Scientist: A lone tryptophan stands out among the arginines and small hydrophobic residues at this site on the target, an endonuclease/exonuclease/phosphatase domain-containing protein.

The target sequence is: MTHPGVPLRVLSYNVHGQRDDTAALAEVVRGVSPDVVIVQEGPRRFRWRTKSATLAASFGLVVAAGGLPSLGNLLLTSLRVRVTGTRCRRFPLTPGRHLRGAAYADCVVDAAARFTVAGSHLSTDPAERPGQAELFKRDLEAAAHPVIAAADLNEEPGAAAWTVVARRLTDAAVAADRADRLTYSCADPRRRIDALFVDPRITVVDYDVLDTPLTRRASDHFPVLVDLRLPTDA

The starting minibinder, 73 residues long, is: DEEWKYDTKDYNLLQIDNFIVLLKQLSKNDPDNQELFSQLAQYLKSVISSGDDFDSFDIDALRRFLRRFMRRR

The two are predicted to dock like this:
Amino acid sequence: MTHPGVPLRVLSYNVHGQRDDTAALAEVVRGVSPDVVIVQEGPRRFRWRTKSATLAASFGLVVAAGGLPSLGNLLLTSLRVRVTGTRCRRFPLTPGRHLRGAAYADCVVDAAARFTVAGSHLSTDPAERPGQAELFKRDLEAAAHPVIAAADLNEEPGAAAWTVVARRLTDAAVAADRADRLTYSCADPRRRIDALFVDPRITVVDYDVLDTPLTRRASDHFPVLVDLRLPTDA
Amino acid sequence: DEEWKYDTKDYNLLQIDNFIVLLKQLSKNDPDNQELFSQLAQYLKSVISSGDDFDSFDIDALRRFLRRFMRRR
Repeated sequence: MTHPGVPLRVLSYNVHGQRDDTAALAEVVRGVSPDVVIVQEGPRRFRWRTKSATLAASFGLVVAAGGLPSLGNLLLTSLRVRVTGTRCRRFPLTPGRHLRGAAYADCVVDAAARFTVAGSHLSTDPAERPGQAELFKRDLEAAAHPVIAAADLNEEPGAAAWTVVARRLTDAAVAADRADRLTYSCADPRRRIDALFVDPRITVVDYDVLDTPLTRRASDHFPVLVDLRLPTDA
Repeated sequence: DEEWKYDTKDYNLLQIDNFIVLLKQLSKNDPDNQELFSQLAQYLKSVISSGDDFDSFDIDALRRFLRRFMRRR
């Protein structure tokens, strides 16, 4: 049975700065064949453009947005997706903490459906997270198209920053009745701290957290996979 | 406000880097088109260096071209 709308496969992946088995990482993503990958902890230092393009190519994808300007949040797409606009945000720096940010891309898929994809990675410091979440939420609310947003929130559902980001969006795990699937850590899964949220106009067809021998080698986070149906443009 | 945005030039540079990497990958896997892909990659490197062809470069045409070679089986 087909769902109405344009199909889109999205993967969210904290790649742990590529400190683990990078061949396994590429094999995971190529095996999924996603249209969009939202990366946390991607390249953000010397030669980040080339390193980001190399990472994307290892997945069979291209860079849509992000990198150093968004502090390692990286948006990748297949050539099926056309990017029409990009932006990055850097969150305010708390002295003694690390810079964090978000990446955004306005996209068209199959010349038929527009969406804005967004990615972020919030602070490990709970005092910083609510302010970062508020900025991310404001950017999502300002998006021109139905939003697909993924983040490593560093907190669980019901916490302050999670609640702020989720407010007007569908948590894909909840929509698919799979919110019990834990994302961190691969060695000892205890928490769901990686989330994928979608505009209510977007249908969640399926959701999973990929826990395999391969994903356990590829990173310390499991990837979040969704199959979506986007409303067509009028 | 600490908002940062790519301008159009920065986005196009990022896309040209993407396509150079993809063309190198394709040239390894498609001997019949190896010279074409190498010539295109070299051309794109020159676009980055000079910037002269940057505004006239039809990135959508290149995307459509490359999509034919990136199809899954």

Colleague: Every binding verdict here rests on predicted structures, so outcomes and contacts alike are computed, not measured. Each trial mutates the incumbent, the best design so far, and is compared with it.

Scientist: Does R63M, in the binder's third helix, give the target a stronger partner?

Colleague: No, a weaker one is predicted. R63 rests against target L79 and hydrogen-bonds to the backbones of L79 and V81. Methionine's side chain cannot donate those bonds, a plausible cause, though the mutant's placement is too uncertain to interpret.

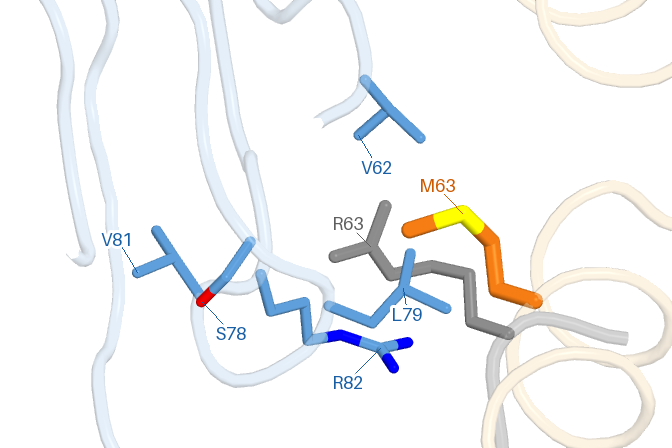
R63M is shown near target L79 and V81, with the old side chain gray, the new one orange and target residues blue. The close-ups each come from a single predicted structure, whose polar contacts are dashed; a bond that most other predictions lack is treated as absent in the text.

Scientist: Is the D1N variant, altered at the binder's tip, a stronger or weaker binder?

Colleague: Neither, it is modelled about on par. A salt bridge to target R89 gives way to packing against P92 and L135, so the charge seems dispensable. D1 stays.

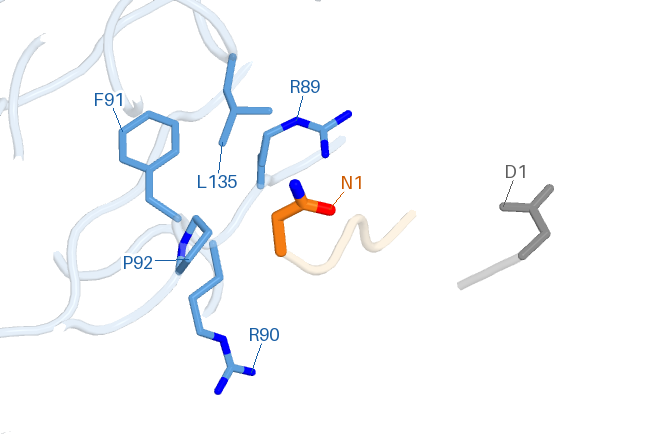
D1N is shown near target R89, P92 and L135, with the old binder overlaid on the new pose.

Scientist: Does Q15I, in the first helix, compromise binding?

Colleague: No, it is predicted to match the incumbent, which stays. Isoleucine trades a hydrogen bond to the target's V63 backbone for hydrophobic contact with V62, perhaps an even exchange.

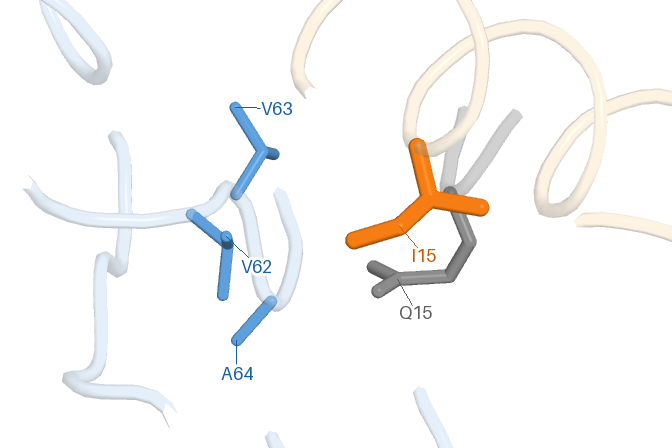
Q15I is shown beside target V62 and V63.

Scientist: Will the target be bound less tightly after N18S, in the same helix?

Colleague: No, far more tightly in the prediction, so N18S is kept. Both residues touch target V62 and V63 and hydrogen-bond to the V63 backbone. The shorter serine may seat the helix better: binder F19 now meets target V62 and L79, although binder Q15 and R63 each give up a hydrogen bond.

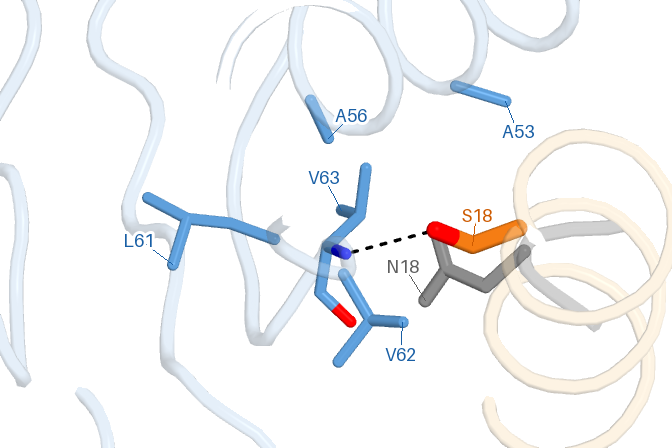
N18S is shown against target V62 and V63.

Scientist: Does neighbouring F19I favour or disfavour binding?

Colleague: It disfavours predicted binding and is dropped. Phenylalanine spans target V62 and L79, whereas isoleucine only grazes V62, suggesting that this hydrophobic patch needs the ring's reach.

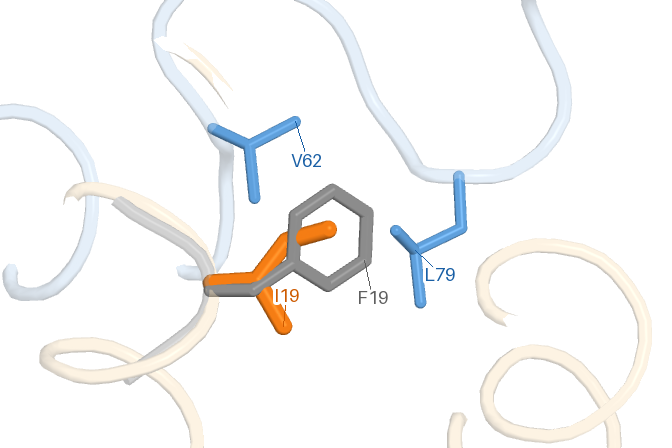
F19I is shown with target V62 and L79.

Scientist: Does D17L, also in the first helix, make a stronger partner?

Colleague: Yes, by prediction, and it joins the incumbent. Aspartate hardly reaches target A53, while leucine lies against target R49, probably using the hydrocarbon part of that arginine.

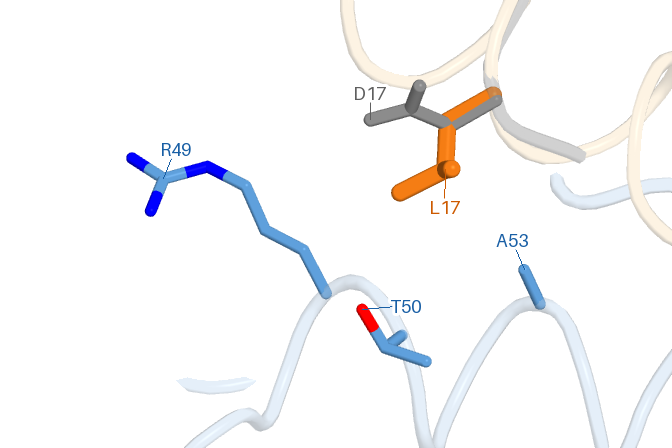
D17L is shown near target R49 and A53.

Scientist: On this new incumbent, is D1N stronger or weaker?

Colleague: Again neither, as computed, so D1 remains. Its contact simply shifts from target L135 to P92.

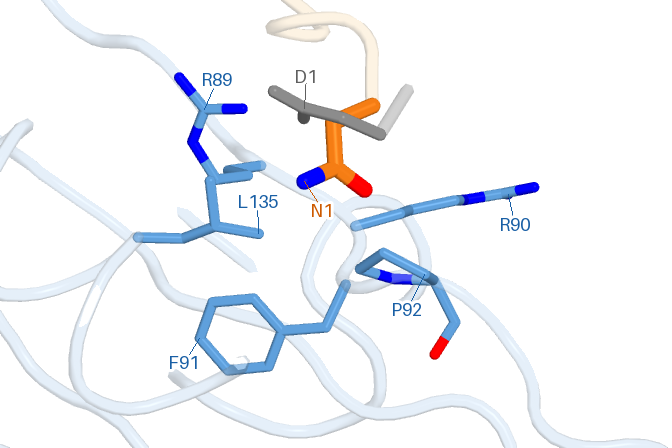
D1N is shown with target P92 and L135.

Scientist: Does M70N, in the third helix, compromise binding?

Colleague: No, predicted binding is about equal, and the incumbent stands. Methionine leans on target L79 and asparagine scarcely does, so that contact appears to matter little.

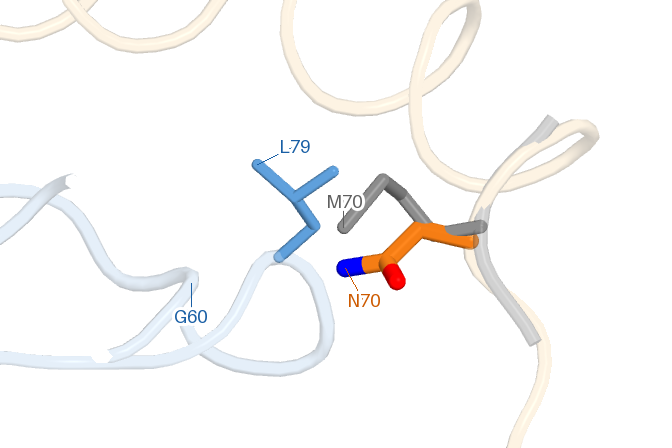
M70N is shown near target G60 and L79.

Scientist: Will the target be held less tightly after Y6E in the binder's loop, with Y11V and S18N in the first helix?

Colleague: Yes, less tightly in the model, so all are discarded. Y6 lies against target A65, G66, P69 and C88 and bonds to the G66 backbone; glutamate loses all that. Valine retains the contact with target T86. S18N reverses an earlier large gain, making it a likely contributor despite an added bond to the target's L61 backbone, but this trial cannot apportion blame.

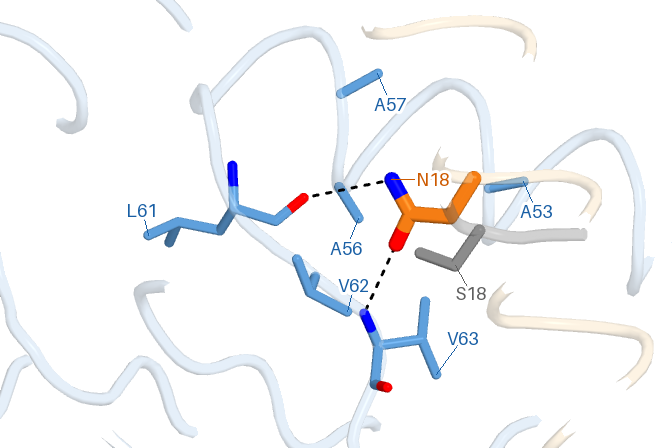
S18N is shown among target A53, L61, V62 and V63.

Scientist: Do E2D, in the binder's strand, and L14F and F19A, in its first helix, together favour binding?

Colleague: They are predicted to disfavour it and are not kept. Alanine abandons target V62 and L79, echoing F19I. Position 14 still touches target W48, R49 and V63, and position 2 has little contact to lose. Binder W4 also loses its backbone bond to target C88, so the cause is not isolated.

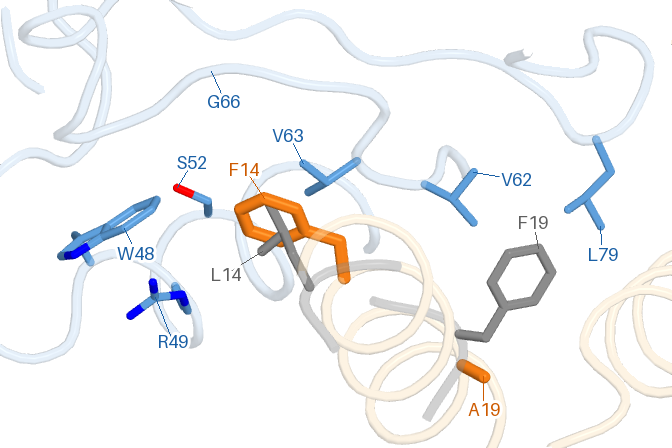
L14F and F19A are shown with target W48, R49, V62 and L79.

Scientist: Does Y6D alone give the target a stronger partner?

Colleague: No, an equivalent one is expected, so the incumbent stays. Aspartate keeps none of tyrosine's contacts. Binder W4 loses its bond to target C88 but picks up R87, R89 and Y104, perhaps compensating. That makes the loss of Y6 or of this bond a less convincing explanation for the previous two trials.

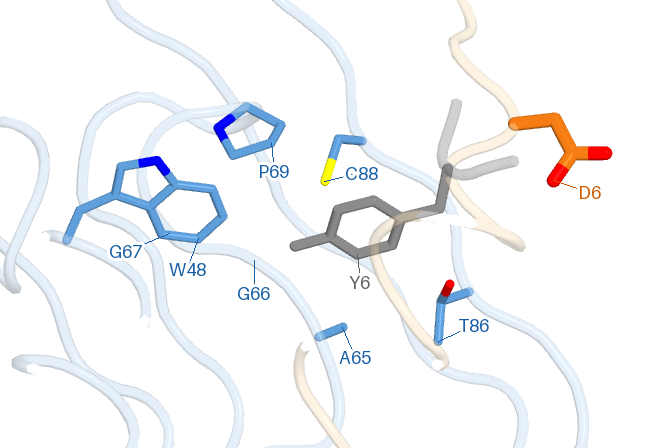
Y6D is shown near target A65, G66, P69 and C88.

Scientist: Is a variant with Y6M, T8E and L14Y stronger or weaker?

Colleague: Stronger, as modelled, and all three are carried forward. Y14 keeps leucine's contacts with target W48, R49 and V63, adds S52, and hydrogen-bonds to the G66 backbone, previously Y6's partner. M6 only brushes target W48, and position 8, in the first helix, makes no lasting contact either way. Y14 is a plausible contributor, but no variant tests it alone.

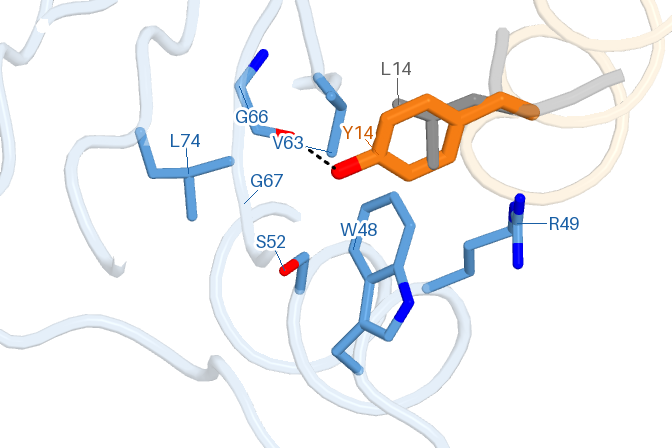
L14Y is shown among target W48, R49, S52 and G66.

Scientist: Do Y14F, F19V and Q25E, all in the first helix, compromise binding?

Colleague: Yes, predicted binding suffers, and they are rejected. Without the hydroxyl, position 14 loses its bond to target G66. Valine leaves target L79 and only skims V62, while position 25 stays against target A57. Either loss could matter.

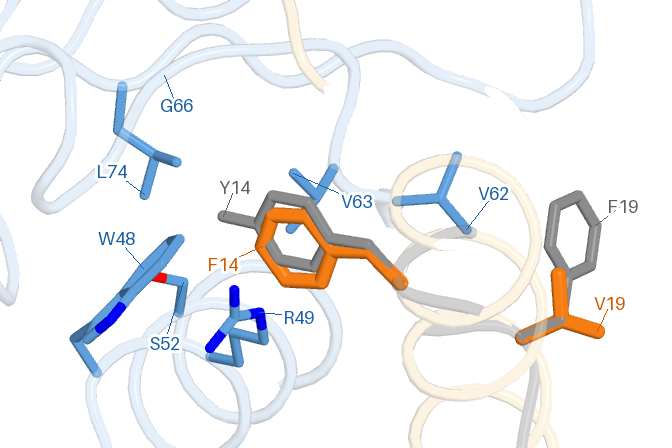
Y14F and F19V are shown with target W48, V62 and G66.

Scientist: Will the target be bound less tightly after D1V, L22A and D60S?

Colleague: Yes, far less tightly by prediction, so the incumbent holds. Valine forfeits D1's salt bridge to target R89 and its contacts with P92 and L135. In the first helix, alanine cannot fill L22's place against target G60 and V62. In the third, serine loses D60's contact with target R82. Their individual costs are unknown.

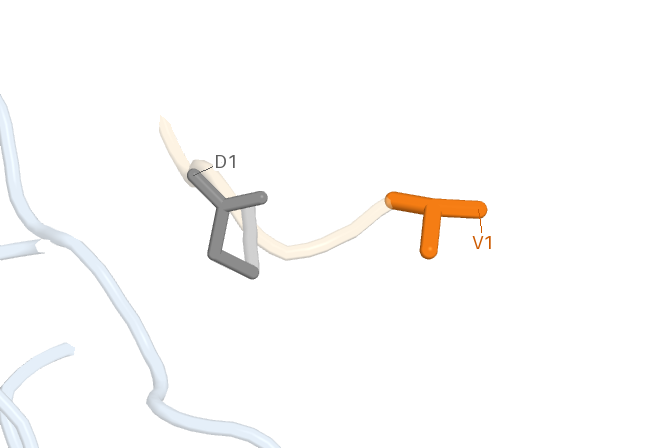
D1V is shown with the old binder overlaid on the new pose and no target residue near enough to draw.

Scientist: Does E2D alone favour or disfavour binding?

Colleague: Neither, in the model, and E2 stays. Both residues pair with target R90 backbone to backbone, which should depend little on side-chain length.

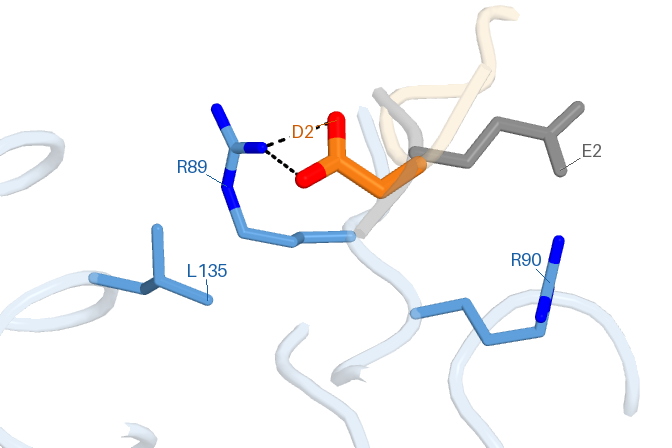
E2D is shown beside target R89 and R90.

Scientist: Does L66I, in the third helix, make a stronger partner?

Colleague: No, a comparable one is predicted, and it is not adopted. Isoleucine settles against target L79, which leucine hardly reaches, but the added contact brings no evident benefit.

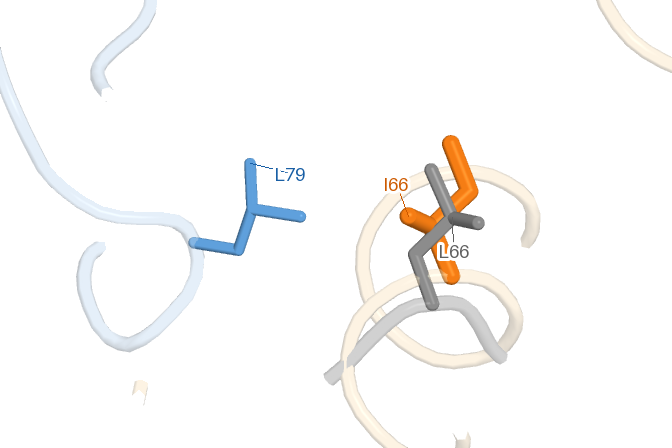
L66I is shown next to target L79.

Scientist: Which design comes out best?

Colleague: The one carrying Y6M, T8E, L14Y, D17L and N18S. It is predicted to bind far better than the start, with a confidently modelled interface.

Its sequence is: DEEWKMDEKDYNLYQILSFIVLLKQLSKNDPDNQELFSQLAQYLKSVISSGDDFDSFDIDALRRFLRRFMRRR

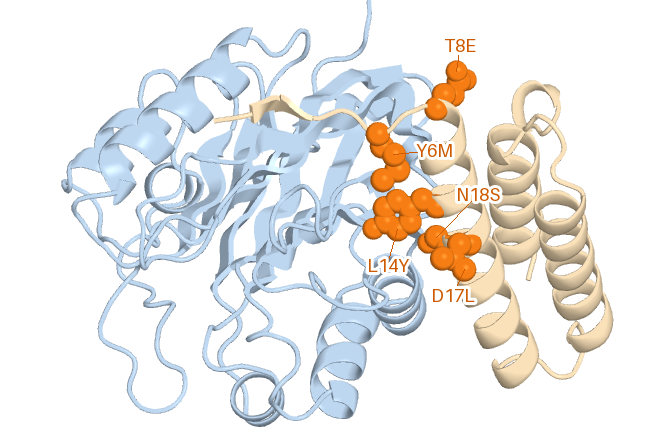
The final complex is shown with the target pale blue, the binder pale orange and the mutated side chains as orange spheres.

Scientist: What does this target want from a binder?

Colleague: The predictions favour hydrophobic packing combined with hydrogen bonds to exposed target backbone. In the binder's first helix, that means a small polar serine at 18 against target V63, phenylalanine at 19 across V62 and L79, and leucine at 17 along R49. Tyrosine at 14, reaching target G66 beside W48, and leucine at 22 also look useful, though that evidence comes from combined mutations. In the third helix, arginine at 63 bonds to the target's L79 backbone, while binder E2 and W4 pair through their backbones with target R90 and C88.

Binder positions 1, 2, 6, 15, 66 and 70 tolerate the single mutations tried. The predictions argue against shrinking F19, restoring asparagine at 18, replacing R63 with methionine, or stripping the contacts of D1, L22 and D60 together.